# Shaping a minibinder for a DUF2795 protein

An aspartate wedged between an isoleucine and a leucine marks one helix of our target, a DUF2795 domain-containing protein from Burkholderiaceae. The structures and binding effects here all come from computation, and none is measured.

Target sequence: MTASGIPGESIDLQIADVLSEVQFPTNKDALVDAAREAGASNEVLAMLDGMPEQDYIDIESVTRLIGGSFSPGLGI

Starting binder, 85 residues: SKKEKAEKLFKIFIFLIRLAYRRAKENGGSVEDLREYFKKIFNRFEKLQKKKGVESPKIEILLKNYMRMVLEEYKRVLKEREKNQ

Predicted complex (target, then binder):
Amino acid sequence: MTASGIPGESIDLQIADVLSEVQFPTNKDALVDAAREAGASNEVLAMLDGMPEQDYIDIESVTRLIGGSFSPGLGI
Amino acid sequence: SKKEKAEKLFKIFIFLIRLAYRRAKENGGSVEDLREYFKKIFNRFEKLQKKKGVESPKIEILLKNYMRMVLEEYKRVLKEREKNQ
């Protein structure tokens, strides 16, 4: 670890807060808007803004993208 | 409905636990580092359950059990790495 603890802790908890407020189906713009309203960091905003522009029908469709191919690319 | 809200929140936090585990494996964090992170994840889960009005002792137990399972798996992974080092 380059820091004490697991990297990305603050970002993970912010994502949980944002997703808890979102009603499905949703889209990228709504996710970004929810993140701004929650006071999310620029890192979270940038991550959400970089998601594919598509309809997200359920929570799994979002978490699959965040947890799958995006996880190494977050570079937080 | 409350059931749907509770399920969504549970799924979010199962995802966070999996993400934390992957980051620990990739970055070489200790079992204690992961355990401490899981405590913070659980504290946030409790707060969000209260905020959403979906507190459930059964769901809390399920999440804690999943955390224990992940911690045990991480211990095994670290033991295997020591043998191969």
């Amino acid at each position: 670890m380059t820091a004490s603890g697991i990297p990305g802790e603050s970002i993970d908890l912010q994502i949980a807060d944002v997703l808890s407020e979102v009603q499905f189906p949703t889209n990228k713009d709504a996710l970004v808007d929810a993140a701004r309203e929650a006071g999310a960091s620029n890192e979270v905003l940038a991550m959400l803004d970089g998601m594919p522009e598509q309809d997200y029908i359920d929570i799994e469709s979002v978490t699959r993208l965040i947890g799958g191919s995006f996880s190494p690319g977050l570079g937080i | 409905s409350k059931k749907e809200k509770a399920e969504k929140l549970f799924k979010i936090f199962i995802f966070l636990i999996r993400l934390a585990y992957r980051r620990a494996k990739e970055n070489g964090g200790s079992v204690e580092d992961l355990r401490e992170y899981f405590k913070k994840i659980f504290n946030r889960f409790e707060k969000l359950q209260k905020k959403k009005g979906v507190e459930s002792p059964k769901i809390e137990i399920l999440l804690k059990n999943y955390m224990r399972m992940v911690l045990e798996e991480y211990k095994r992974v670290l033991k295997e790495r020591e043998k191969n080092q």

Each design mutates the incumbent, the best binder so far.

## The aspartate and the helical face

If the binder carried R to F at position 23, N to T at 27, K to L at 51 and K to Y at 52, would predicted binding strengthen? R23 forms a salt bridge with target D12, N27 touches target P7, and both lysines pair with target E21.

Result: No, it would weaken sharply. No reliable pose emerges. Losing the charge pairs may be responsible, though no mutation is isolated.

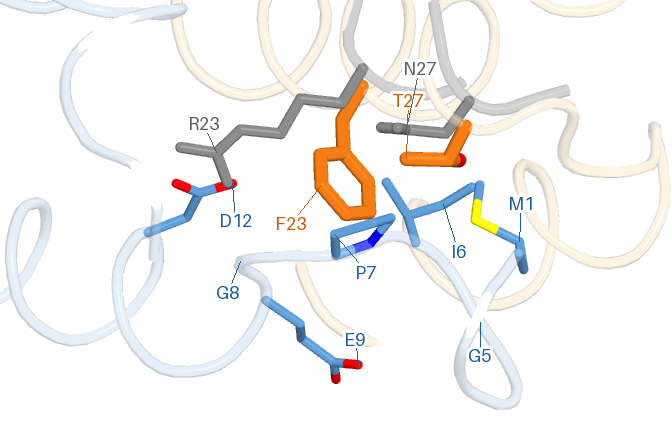
R to F at 23 and N to T at 27, overlaid on the earlier pose near target P7 and D12, with old side chains gray, new ones orange and target residues blue. Dashes in these pictures mark polar contacts in a single prediction; some don't hold up in repeat predictions, and the text doesn't count them.

Are F to L at position 13 and R to Y at 23 expected to enhance or reduce affinity? F13 rests on target A16, while R23 meets target I6, G8 and D12.

Result: Expected to reduce it greatly. The pose is again uncertain. Both designs so far remove R23, which makes its salt bridge a suspect.

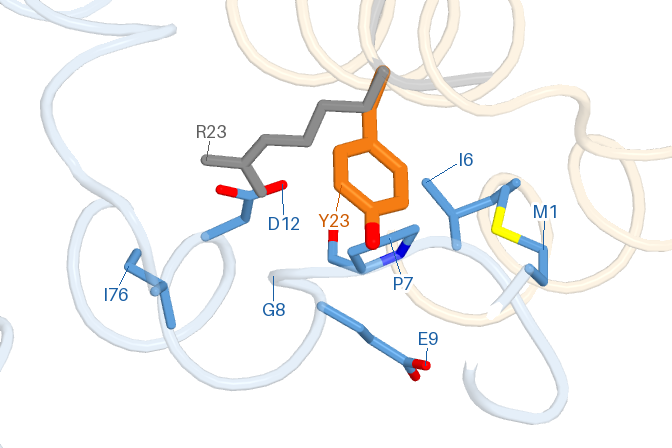
R to Y at 23, overlaid on the earlier pose near target G8 and D12.

Does E to R at position 7 make modelled binding tighter or looser? E7, on the first helix, has no lasting target contact.

Result: Neither; it binds about as well. Arginine also finds no partner, probably why the charge reversal matters little.

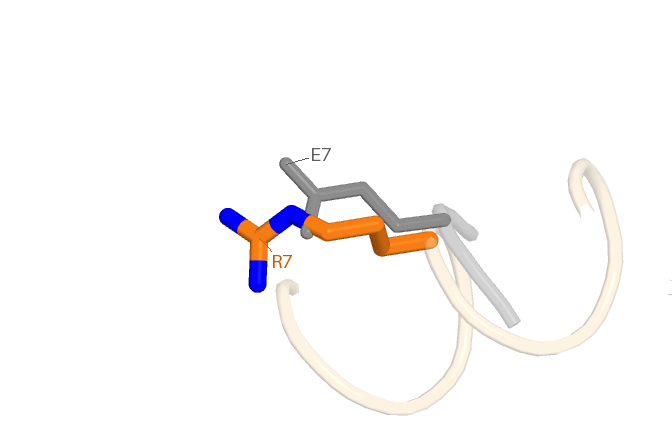
E to R at 7, with no target residue near enough to draw.

Consider K to R at position 8, I to S at 12, G to L at 29 and L to I at 48: does predicted binding drop? K8 hydrogen-bonds to the target backbone at L19, S20 and V22, and I12 nestles against target A16, L19 and I59. G29 makes no stable contact, and L48 only grazes the target.

Result: Yes, steeply. The complex cannot be placed reliably. Putting polar serine in a hydrophobic patch is one plausible cause.

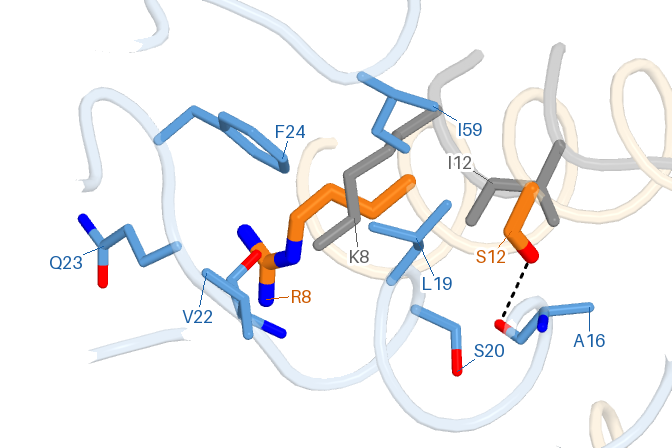
K to R at 8 and I to S at 12, beside target A16, L19, F24 and I59.

True or false: Y to E at position 37 boosts predicted affinity. Y37, on the second helix, lies against target I6 and E9 and hydrogen-bonds to target D12.

Result: False; it stays level. The pose shifts and glutamate sits near the like-charged D12. The contacts do not explain this tolerance.

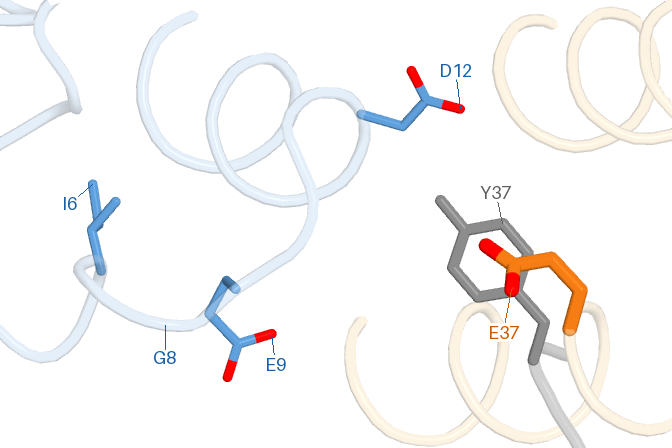
Y to E at 37, near target I6, E9 and D12.

If the binder carried L to V at position 16, would modelled binding strengthen? L16, on the first helix, presses against target D12 and A16.

Result: Yes, and this design becomes the incumbent. Valine only brushes those residues, so the shorter side chain may relieve crowding.

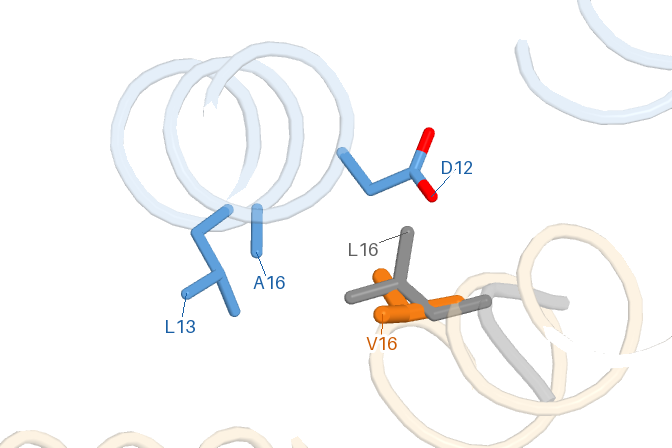
L to V at 16, facing target D12, L13 and A16.

## The target's tail and the flanking contacts

Are R to Y at position 18, L to Y at 19, E to W at 26 and K to R at 40 expected to enhance or reduce affinity? R18 grazes target I76, L19 touches target D12, E26 has no partner, and K40 pairs with target E9.

Result: Expected to reduce it greatly. The pose shifts, Y19 meets target G67, and R40 trades the salt bridge for a hydrogen bond to target G8's backbone. Added bulk may contribute.

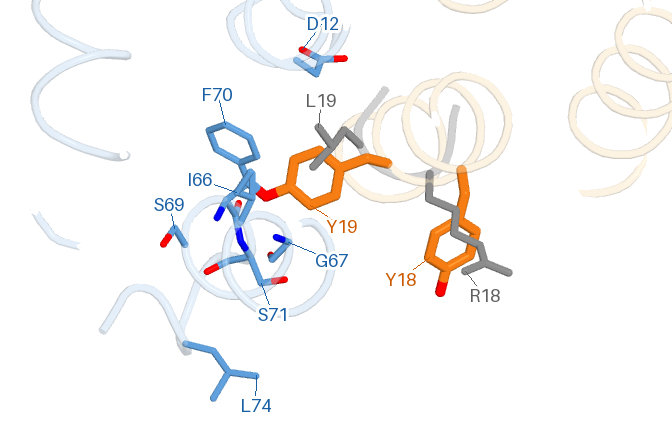
R to Y at 18 and L to Y at 19, near target D12, G67 and F70.

With R to V at position 18 and Y to K at 37, is modelled binding tighter or looser? R18 skims target I76, and Y37 contacts target I6, E9 and D12.

Result: Much looser. V18 reaches target F70, but K37 holds nothing steadily, and binder K8 loses target S20 as the pose moves. Either mutation could be responsible.

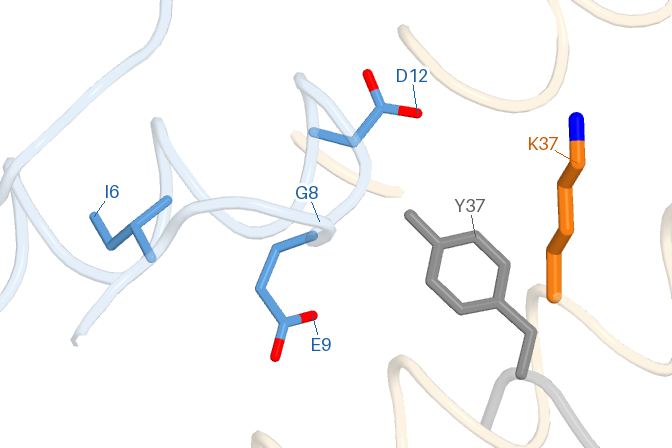
Y to K at 37, near target I6, E9 and D12.

Judge R to M at position 22 with K to H at 52: does predicted binding drop? R22 currently lacks a stable contact, while K52 bonds to target S20's backbone and pairs with target E21.

Result: No, it climbs, and both mutations carry forward. M22 settles against target L74, and H52 hydrogen-bonds to S20, giving up the salt bridge. Methionine plausibly suits the hydrophobic tail, but the credit cannot be divided.

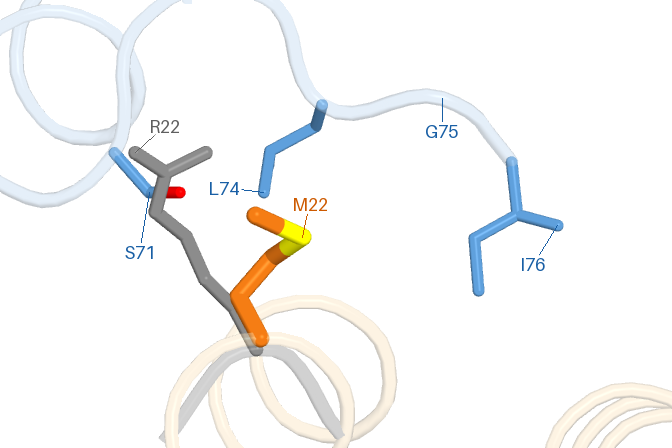
R to M at 22, beside target L74 and I76.

## Around the target's S20

True or false: H to L at position 52 boosts predicted affinity. H52 leans on target S20 and hydrogen-bonds to it.

Result: False; it goes down. Leucine scarcely reaches S20 and its side chain cannot hydrogen-bond, suggesting that this spot prefers a polar partner.

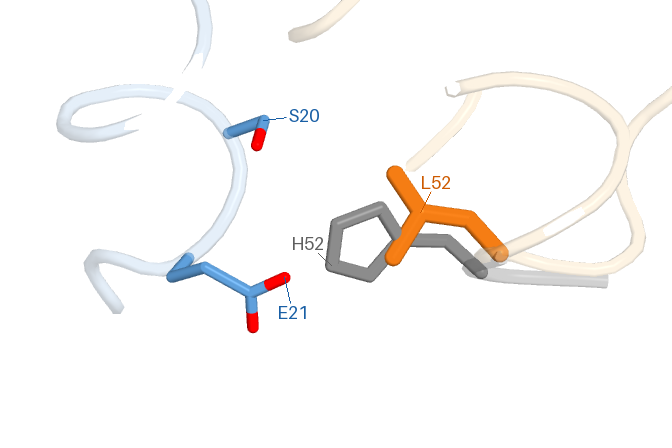
H to L at 52, beside target S20 and E21.

If the binder carried K to Q at position 8, would modelled binding strengthen? K8 bonds to the target backbone at L19, S20 and V22 and lies against target F24 and I59.

Result: No, it would stay about the same. Glutamine keeps the L19 and V22 bonds, while binder K5 picks up S20. Donating hydrogen bonds seems to matter more than charge.

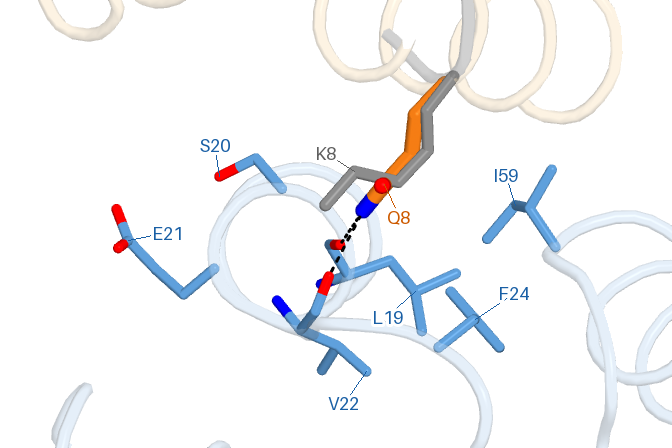
K to Q at 8, near target L19, S20, V22 and F24.

Is K to Q at position 8 with Y to R at 66 expected to enhance or reduce affinity? K8 makes those same backbone bonds, and Y66, on the third helix, has no steady partner.

Result: Expected to do neither. Q8 again bonds to target L19 and V22, and R66 stays unengaged, so the incumbent remains.

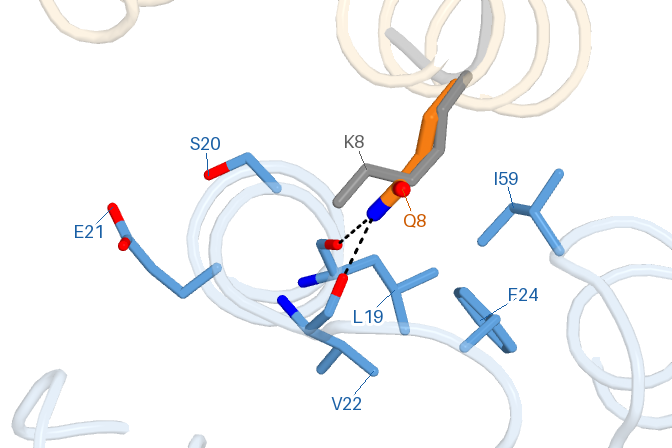
K to Q at 8, near target L19, V22, F24 and I59.

## The target's opening loop and its neighbors

On the current incumbent, does Y to E at position 37 tighten or loosen modelled binding? Y37 still contacts target I6, E9 and D12.

Result: Neither. Glutamate just brushes target S10, while binder Y66 gains target I76. Tyrosine's contacts again appear dispensable.

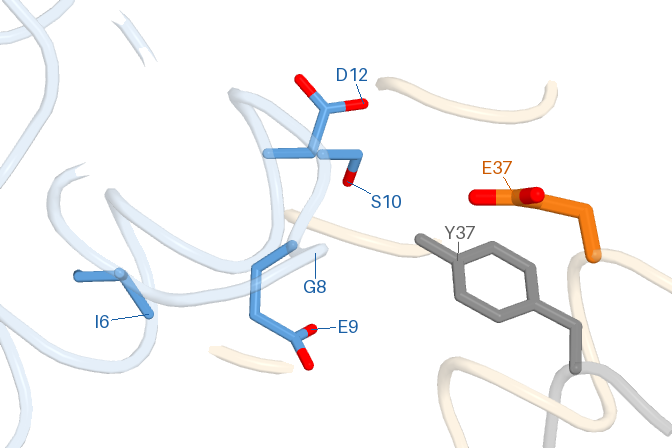
Y to E at 37, near target E9, S10 and D12.

Take R to Q at position 18, G to A at 29, K to R at 39 and I to D at 59: does predicted binding drop? R18 now touches target I76 and bonds to its backbone; the others have no lasting contacts.

Result: No, it rises, giving a new incumbent with all four mutations. Q18 still rests on I76, and A29, in a loop, gains target I6, while R39 and D59 remain unengaged. Alanine's added methyl may help, though it is not tested alone.

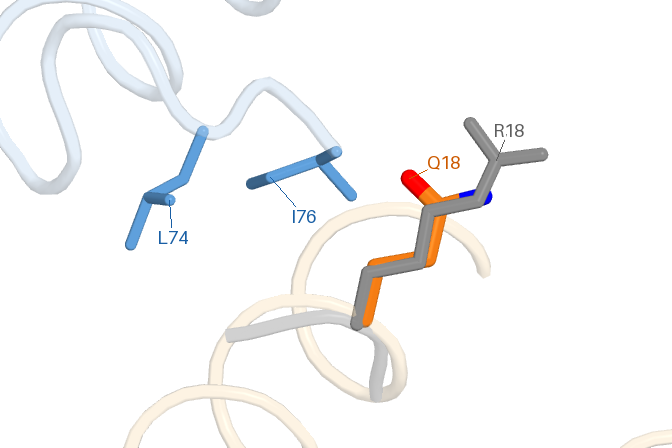
R to Q at 18, beside target L74 and I76.

True or false: Y to K at position 37 boosts predicted affinity. Y37 covers target I6 and E9 and hydrogen-bonds to target D12.

Result: False; it falls sharply. Lysine forms a salt bridge with D12, but the pose shifts and binder K8, L19 and R23 lose contacts. Since glutamate is tolerated, the trouble may be extra positive charge near binder R23 and K40.

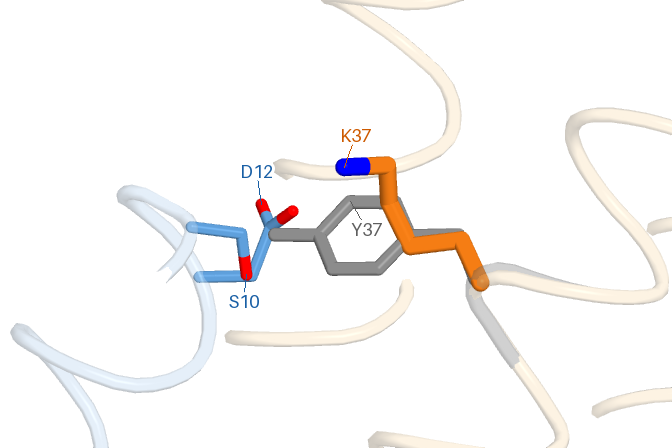
Y to K at 37 near target S10 and D12, with the old binder overlaid on the new pose.

If the binder carried R to A at position 23 and K to Y at 51, would modelled binding strengthen? R23 pairs with target D12, bonds to target G8's backbone and touches target F70; K51 pairs with target E21.

Result: No, it would weaken greatly. Y51 still hydrogen-bonds to E21, but A23 loses its hold, and binder A29 and L34 release target I6. Losing arginine is the likelier cause, though it never changes alone.

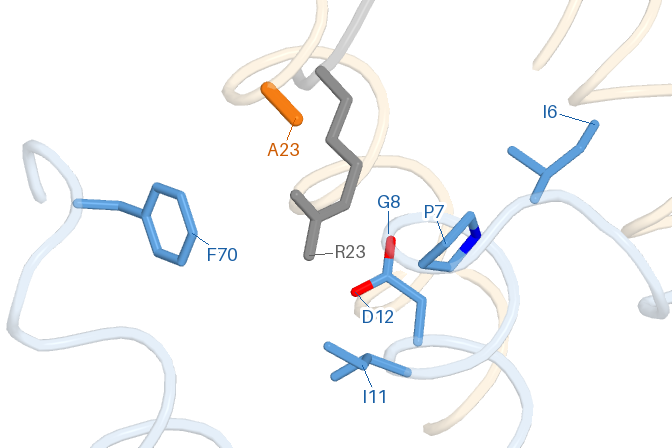
R to A at 23, near target G8, D12 and F70.

## What this target wants

The best design carries V16, Q18, M22, A29, R39, H52 and D59. It is predicted to bind far better than the start, with a confidently modelled interface.

Final sequence: SKKEKAEKLFKIFIFVIQLAYMRAKENGASVEDLREYFRKIFNRFEKLQKKHGVESPKDEILLKNYMRMVLEEYKRVLKEREKNQ

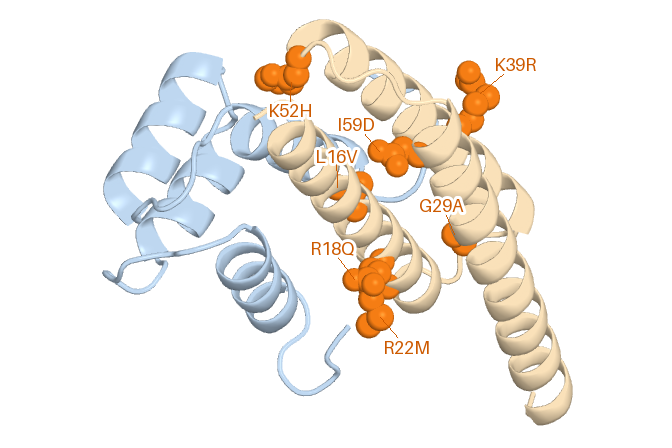
The final complex, with the target pale blue, the binder pale orange and mutated side chains as orange spheres.

The predictions favor a hydrophobic first-helix face: binder I12 and F15 against the target's helices, compact valine at 16, and L19 and M22 toward target F70 and L74. Binder A29 and L34 cover target I6.

Around this core, they favor hydrogen-bond donors: lysine or glutamine at 8 for the target backbone, and histidine at 52 for target S20. Arginine at 23, facing target D12, looks worth keeping, although it is only replaced alongside other mutations. Binder K11, K40, R44 and K51 pair with target E60, E9, D17 and E21, respectively.

The predictions disfavor leucine at 52 and lysine at 37, where tyrosine or glutamate serves. With less certainty, they warn against serine at 12 and added aromatic bulk at 18 and 19.